# Fitting a minibinder to an ImmA/IrrE family metallo-endopeptidase

How do you hold a surface where exposed leucines sit among charged side chains and free backbone groups? Covering the greasy parts helps, but polar groups stripped of water need new partners. That is the problem posed by this ImmA/IrrE family metallo-endopeptidase from an unclassified Cytobacillus. All structures and effects on binding here come from computation, not experiment.

Target: MSPYEILLSEYEQSIHIKETNLDYDLKGLYHDGKILIDKSITEVNKYCILAEEIGHHFKTVGVIVKQNTLNDIKQENRGREWGYNKIFSLEQLIEAKEAGCLTKYEVIDFLNITEEFYEETIQFYFNKYGKYVHTDNHTIYFEPLNIVRNRDING

The starting binder, 81 residues long: GLTEAEKADIREVLSILKGGAAVRQVKLKDARALLHEYLTSAERESYRDDIKMVAKAISERETKIPKIQLNIARLENMLAN

Backbone model:
Amino acid sequence: MSPYEILLSEYEQSIHIKETNLDYDLKGLYHDGKILIDKSITEVNKYCILAEEIGHHFKTVGVIVKQNTLNDIKQENRGREWGYNKIFSLEQLIEAKEAGCLTKYEVIDFLNITEEFYEETIQFYFNKYGKYVHTDNHTIYFEPLNIVRNRDING
Amino acid sequence: GLTEAEKADIREVLSILKGGAAVRQVKLKDARALLHEYLTSAERESYRDDIKMVAKAISERETKIPKIQLNIARLENMLAN
């Protein structure tokens, strides 16, 4: 099963997800507990779009009708961030490094994501952590992307 | 011609698209009003990060809404013919 098919099977019982023909570069849409995915895009693209739309479902459900436009935008951003953390986590970056991925394009292929999703997610992590982040066993640098084992730095 | 099952499928997709466009139109109007409020404030420099966030949200909605509306028009034409 493809990464897209695995993600779809995980959520299709709880979220109404429909593949249909969408034109005019509309790749996906979330509204009111329902997700549309363009049937004609690549499976790699469907995977990234589906992760984003699921994120919107969990992060925008139960919105209260108040005059707080900024909070609504922040909730939409948290929905996108859910997608980043689901299919492009720091742990998955470490897995790509340990599998021998050296270039951006090797990481993209390993994670089965689009270049656009990669760029969005790297920018998100740079804004969140700054130039680098320490994990238990690795240090991840975001511009340019570089993942090193902490033992290799400290000796 | 379209079968009755195909028409029902299209009506379902139309309902989702129309709801999605309507909500995004309201949110776009509200985001534009907020941006205008920030940009005319004497304190706008203290809102610099919020201004960037709201401007990005406006751009994303401005890009996506026409795509939704064109799909609505396409599908309505399919049902009419």
């Amino acid at each position: 099963m493809s990464p897209y098919e695995i993600l779809l099977s995980e959520y299709e019982q709880s979220i109404h997800i429909k593949e249909t023909n969408l034109d005019y570069d509309l790749k996906g849409l979330y509204h009111d507990g329902k997700i549309l995915i363009d049937k004609s895009i690549t499976e790699v693209n469907k995977y990234c779009i589906l992760a984003e739309e699921i994120g919107h479902h969990f992060k925008t459900v139960g919105v209260i009708v108040k005059q707080n436009t900024l909070n609504d935008i922040k909730q939409e951003n948290r929905g996108r961030e859910w997608g980043y953390n689901k299919i492009f986590s720091l742990e998955q970056l470490i897995e790509a490094k340990e599998a021998g991925c050296l270039t951006k394009y090797e990481v993209i292929d390993f994670l089965n994501i689009t270049e656009e999703f990669y760029e969005e997610t790297i920018q998100f992590y740079f804004n969140k952590y700054g130039k680098y982040v320490h994990t238990d066993n690795h240090t991840i640098y975001f511009e340019p992307l570089n993942i090193v084992r902490n033992r290799d730095i400290n000796g | 011609g379209l079968t009755e099952a195909e028409k029902a499928d299209i009506r379902e997709v139309l309902s989702i698209l129309k709801g999605g466009a309507a909500v995004r139109q309201v949110k776009l109007k509200d985001a534009r009003a907020l941006l205008h409020e920030y940009l005319t404030s004497a304190e706008r420099e203290s809102y610099r990060d919020d201004i960037k966030m709201v401007a990005k949200a406006i751009s994303e909605r401005e890009t996506k809404i026409p795509k939704i509306q064109l799909n609505i028009a396409r599908l309505e034409n399919m049902l009419a013919n």

Two binder helices make the contacts. Each variant is built on and compared with the best design so far, which I call the template.

## The strand edge

D9F replaces a helix 1 aspartate that forms a salt bridge with target Lys18. According to the prediction, it makes the binder no better or worse at holding the target. The ring settles against target Thr20, perhaps making up in packing for the lost charge pair. The template stays.

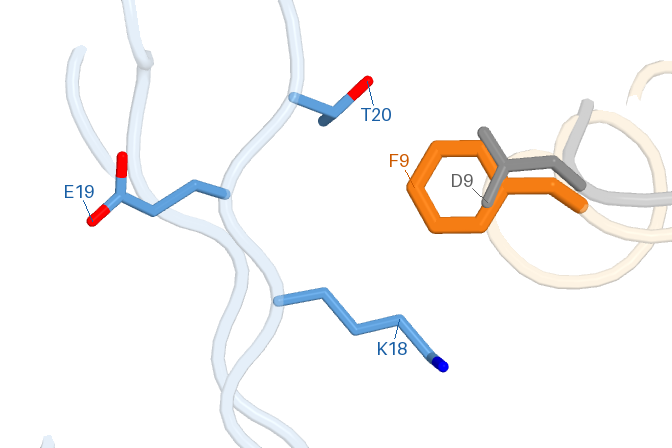
D9F near target Lys18, Glu19 and Thr20, with the old side chain gray, the new one orange and target residues blue. The close-ups each come from a single predicted structure, whose polar contacts are dashed; the text counts only contacts that most of the models share.

## The target helix and neighboring loop

L34V, R61Q and K64R come together. Binder Leu34 rests on target Thr69 and Leu70, and Arg61 pairs with target Glu76. Lys64 touches target Leu26, hydrogen-bonds to the Gly28 backbone and pairs with Glu53. This variant is predicted to underperform the template. It has no reliable pose, so the cause is unclear.

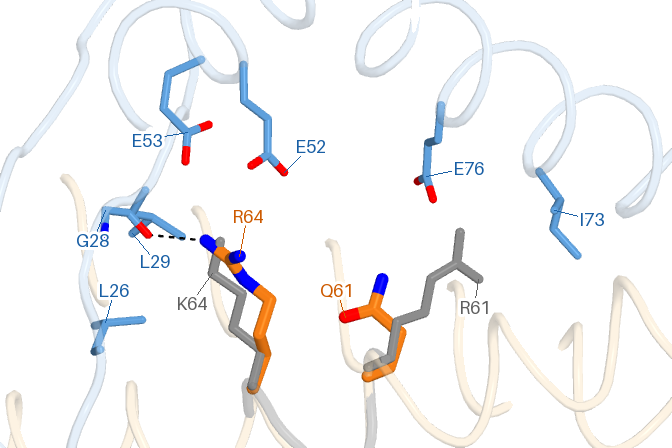
K64R and R61Q with target Leu26, Gly28, Glu53, Glu76 and nearby residues.

Next are D30I, D50A and K67N. Binder Asp30 lies against target Thr69, while Asp50 grazes Leu70. Lys67 lies along target Asp25 and Leu26, engaging both the charge and backbone of Asp25. The variant is expected to perform worse than the template. Its placement is uncertain, but short, neutral asparagine cannot keep lysine's salt bridge, which is one possible cost.

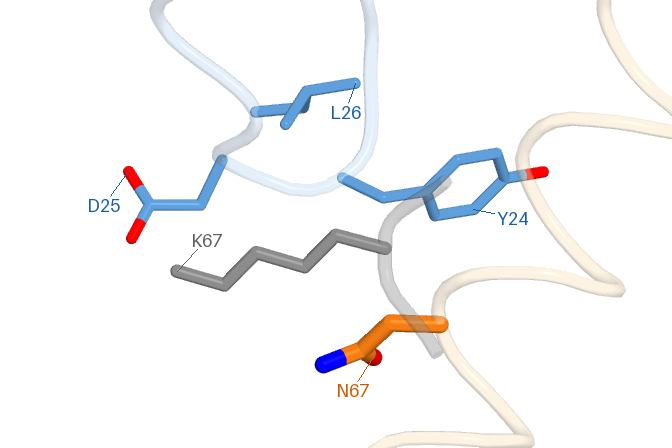
K67N beside target Tyr24, Asp25 and Leu26, with the variant overlaid on the earlier pose.

A31S, Y38W and E60Q alter an alanine brushing target Thr69 and Ile73, a tyrosine brushing Leu70, and a glutamate paired with Arg80. Together they are predicted to leave binding unchanged. Ser31 stays marginal, Trp38 meets target Leu70 as binder Leu34 leaves it, and Gln60 hydrogen-bonds to target Arg80. These look like even trades, and none is kept.

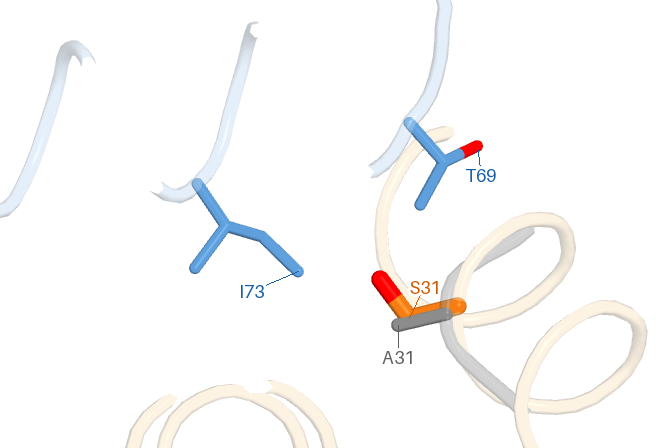
A31S beside target Thr69 and Ile73.

D30A and M53L replace the aspartate against target Thr69 and a methionine lying on target Ile73 and Lys74. In the model, the pair appears to improve binding. Ala30 only skims Thr69, and Leu53 keeps the Lys74 contact. The contacts don't explain the gain, though alanine favors helices and avoids crowding a charge against the target. Both replacements enter the template.

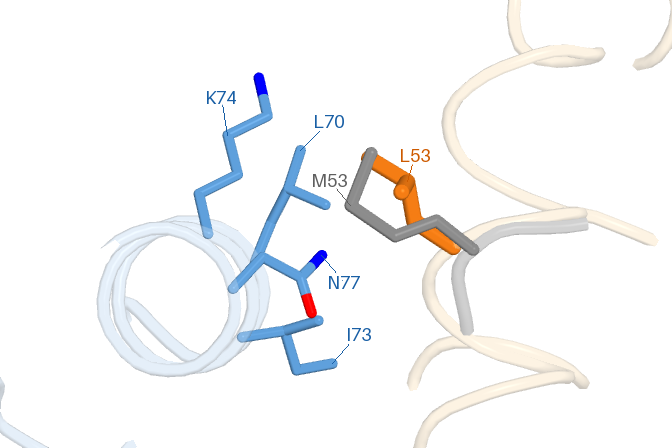
M53L among target Leu70, Ile73, Lys74 and Asn77.

D9G, L34E and K64R change the partner of target Lys18, the leucine on target Thr69 and Leu70, and the lysine reaching target Leu26, Gly28 and Glu53. The prediction makes this binder far better at holding the target, and all three carry forward.

Binder Glu34 sits against target Asn68 and Thr69, hydrogen-bonding to both the side chain and backbone of Thr69. Binder Ala31 and Val54 close onto Thr69, and Leu53 shifts to target Leu70. Arg64 keeps only its Gly28 backbone bond, and Gly9 hardly reaches Lys18. The new hydrogen bonds are a plausible cause, though this variant alone cannot assign credit.

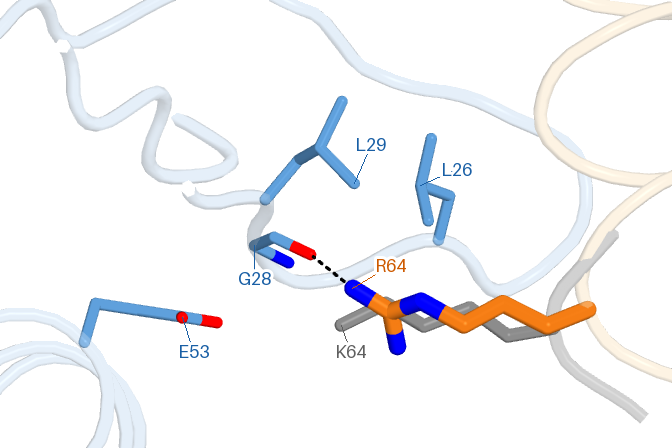
K64R with target Leu26, Gly28, Leu29 and Glu53.

## Back at the strand edge

G9D puts aspartate where glycine just skims target Lys18. The variant is predicted to outperform the template and takes its place. The salt bridge returns, and binder Lys67 gains a hydrogen bond to the target Asp25 backbone. Since phenylalanine matched aspartate earlier, the benefit may come from having a side chain that makes contact, or from removing a helix-loosening glycine, rather than from charge alone.

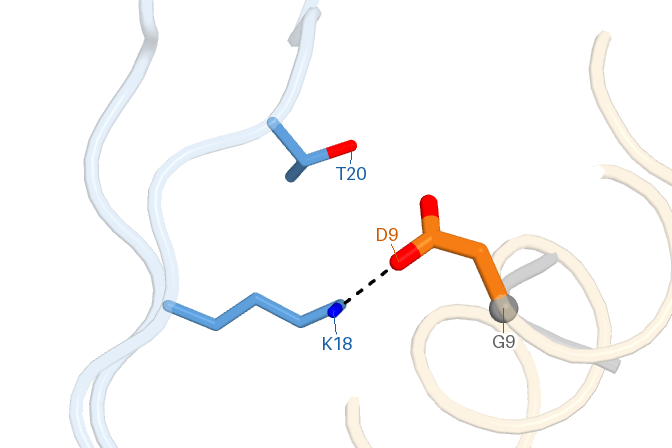
G9D beside target Lys18 and Thr20.

## Helix 2 along the loop

R64M and K67T replace the arginine bonded to the target Gly28 backbone and the lysine that lies on target Tyr24 and grips Asp25. The computed performance is far worse than the template's, and no dependable pose emerges. Methionine cannot donate arginine's hydrogen bond, and threonine lacks lysine's reach and charge, so either could be responsible.

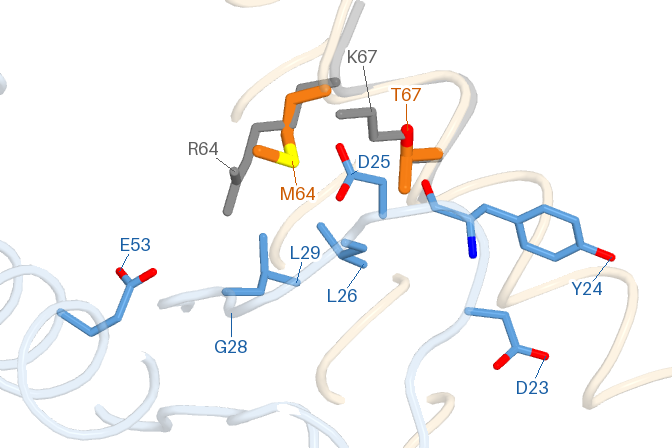
R64M and K67T along target Asp23 to Leu26, Gly28, Leu29 and Glu53, with the variant overlaid on the earlier pose.

D50L, R61Y and R74A follow. Binder Asp50 now touches target Leu70, and Arg61 bridges target Asp72 and Glu76. Arg74 lies over target Asp23 and Tyr24, pairing with Asp23 and bonding to the Asn21 backbone. The set is predicted to weaken binding greatly. The pose is unresolved, but removing two arginines that face acidic residues is a likely reason.

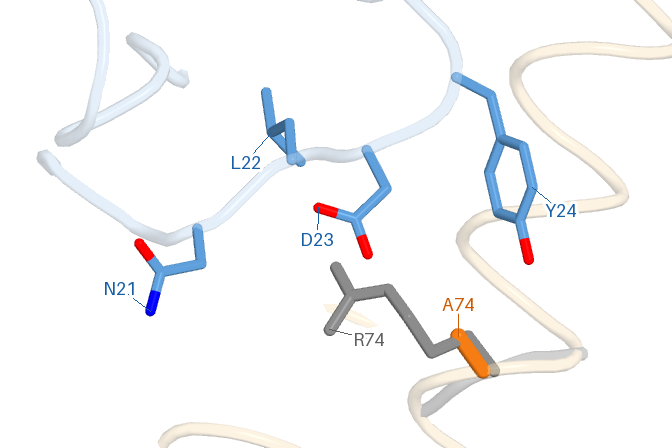
R74A by target Asn21, Leu22, Asp23 and Tyr24, with the variant overlaid on the earlier pose.

## Around target Thr69 and Leu70

E34W replaces the glutamate that touches target Asn68 and hydrogen-bonds to Thr69. In the model, it appears to impair binding severely. Tryptophan still touches Thr69, but the hydrogen bonds vanish, and binder Ala31, Leu53 and Val54 lose their hold on target Thr69 and Leu70. New contacts around target Leu29 to His31 evidently don't compensate. Either bulk or lost hydrogen bonding could explain this.

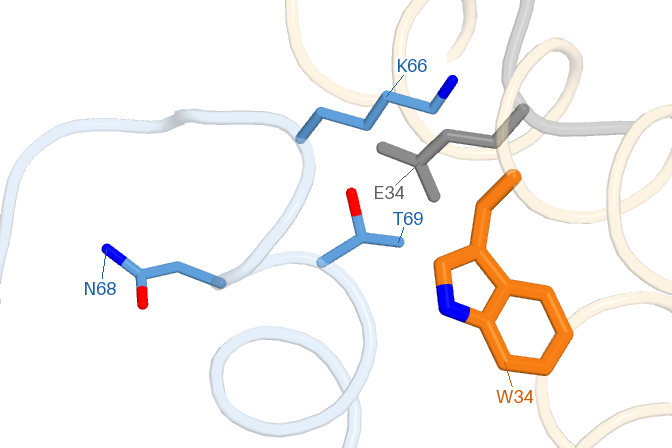
E34W near target Lys66, Asn68 and Thr69.

E34L swaps the same Thr69-bonded glutamate for the original leucine. According to the prediction, this makes the binder far worse at holding the target. Leucine covers target Thr69 and Leu70 without hydrogen bonding, and binder Ala31 and Leu53 again lose contact. Tryptophan's bulk therefore can't be the whole story. Thr69 sits at the start of a helix, where backbone NH groups lack partners, so glutamate probably caps that helix and helps seat the binder.

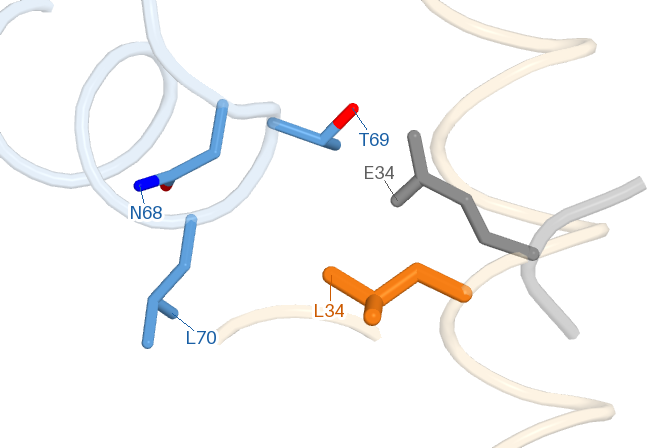
E34L beside target Asn68, Thr69 and Leu70.

L53Q puts an amide where binder Leu53 rests on target Leu70. The variant is predicted to underperform the template by a wide margin. Gln53 merely grazes target Asn77, and several helix 1 contacts are traded for others. With methionine and leucine both accommodated here, the position seems to need a nonpolar side chain against the target helix.

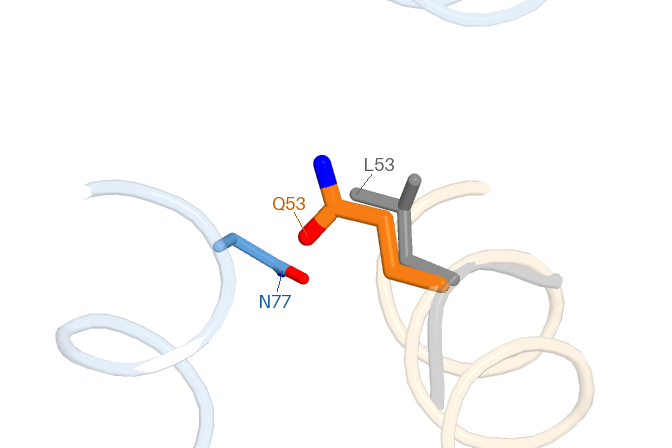
L53Q near target Asn77, with the old binder overlaid on the new pose.

E34L and S46A combine removal of the glutamate on target Asn68 and Thr69 with a change to a serine that has no lasting target contact. The variant is expected to perform far worse than the template. Ala46 makes no lasting contact either, while Leu34 again covers Thr69 and Leu70 without hydrogen bonds. Since E34L alone does similar damage, it probably explains the result.

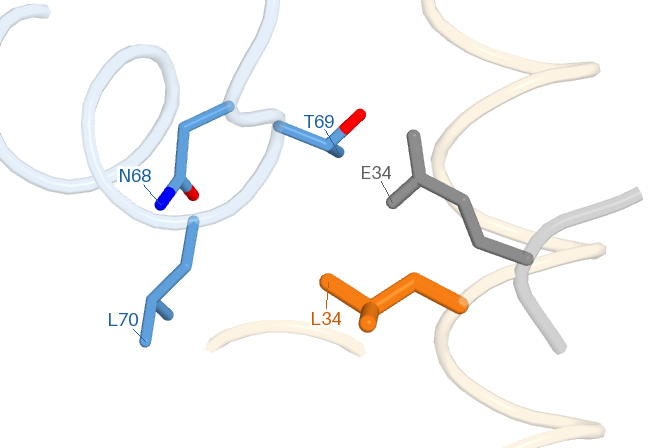
E34L with target Asn68, Thr69 and Leu70.

## The loop at target Asp25

K67R replaces the lysine that lies on target Tyr24 and Asp25, making a salt bridge and a backbone hydrogen bond with the latter. It is predicted to leave binding unchanged. Arginine reproduces all these contacts, suggesting that either long, positive side chain will do. The template keeps lysine.

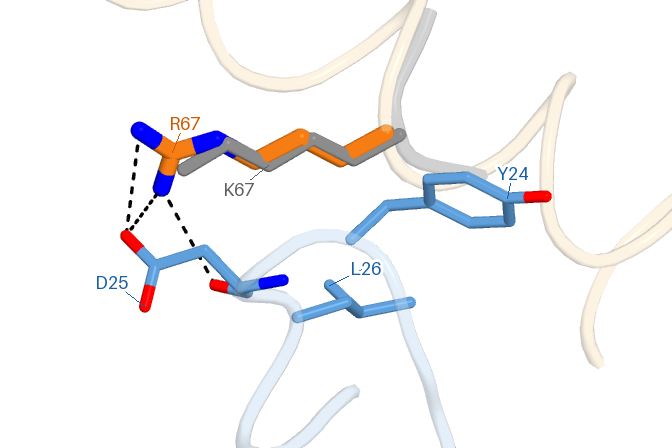
K67R beside target Tyr24, Asp25 and Leu26.

## The acidic face of the target helix

R24W, K27H and R61N change an arginine skimming target Leu29 and Tyr30, a lysine against target Asp72, and the arginine bridging Asp72 and Glu76. In the model, they appear to impair binding. Trp24 and His27 make only glancing contacts, and Asn61 makes none that persist. Binder Glu34 also loses its hydrogen bonds to target Thr69, so the cost may extend beyond the missing salt bridges.

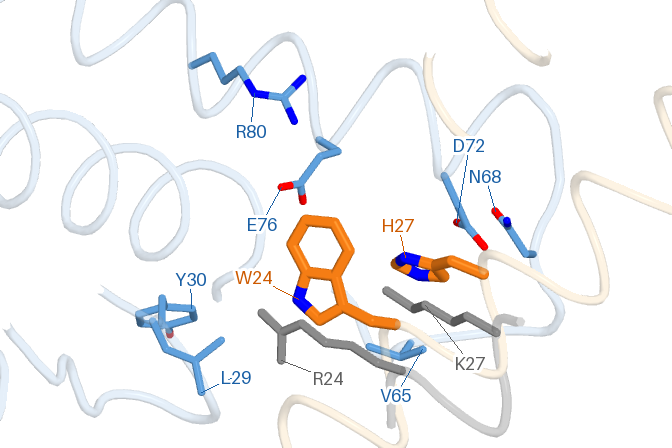
R24W and K27H with target Leu29, Tyr30, Asn68, Asp72, Glu76 and nearby residues.

R24S and R61Q shorten the arginine near target Leu29 and Tyr30 and neutralize the one paired with target Asp72 and Glu76. The prediction makes this binder worse at holding the target. Neither new residue keeps a steady contact, and binder Ala31 and Val54 leave target Thr69, although Lys27 picks up target Glu76. Losing Arg61 is the likelier cause: every variant without it fares worse, though it is never replaced alone.

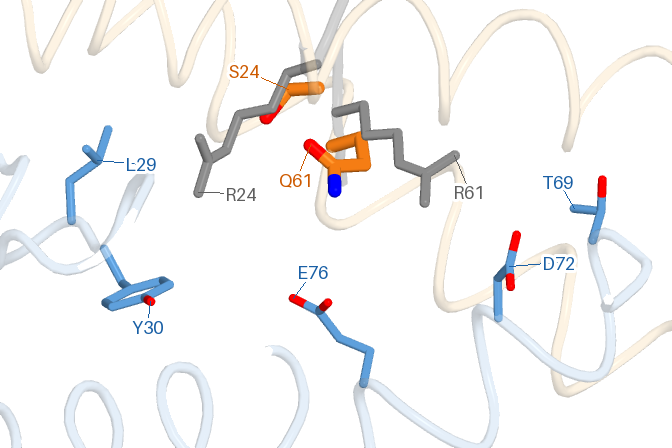
R61Q and R24S with target Leu29, Tyr30, Thr69, Asp72 and Glu76.

## The whole interface

The best design is the template established by G9D. It differs from the start by D30A, L34E, M53L and K64R, has a confidently modelled interface, and is predicted to bind far better.

Final binder: GLTEAEKADIREVLSILKGGAAVRQVKLKAARAELHEYLTSAERESYRDDIKLVAKAISERETRIPKIQLNIARLENMLAN

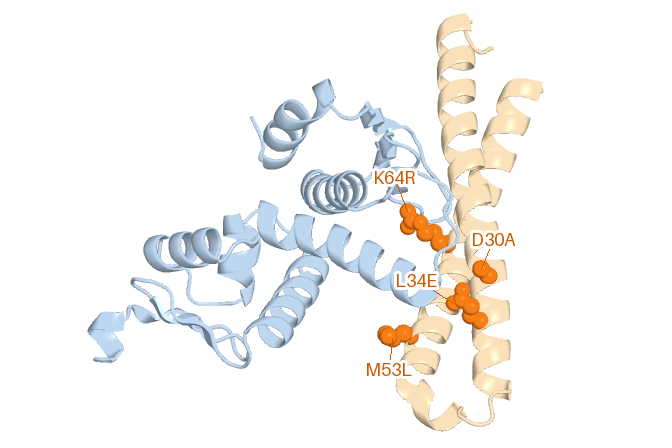
The final complex, with the target pale blue, the binder pale orange and side chains that differ from the start as orange spheres.

The predictions most clearly favor glutamate at binder position 34, hydrogen-bonded to target Thr69, and a nonpolar residue such as leucine at 53, against target Leu70. They also favor positive side chains along helix 2: Arg61 for target Asp72 and Glu76, Arg64 for the Gly28 backbone, lysine or arginine at 67 for Asp25, and Arg74 for Asp23. That evidence is softer, because these charges are only removed alongside other changes.

Binder Val13, Ile16 and Leu17 cover target Leu36, and Ile68 covers target Leu26 and Leu29, but these positions are untested. Position 9 accepts aspartate or phenylalanine. The predictions argue against glycine at 9, leucine or tryptophan at 34, glutamine at 53, and neutralizing the basic residues that face the target's acidic loop and helix.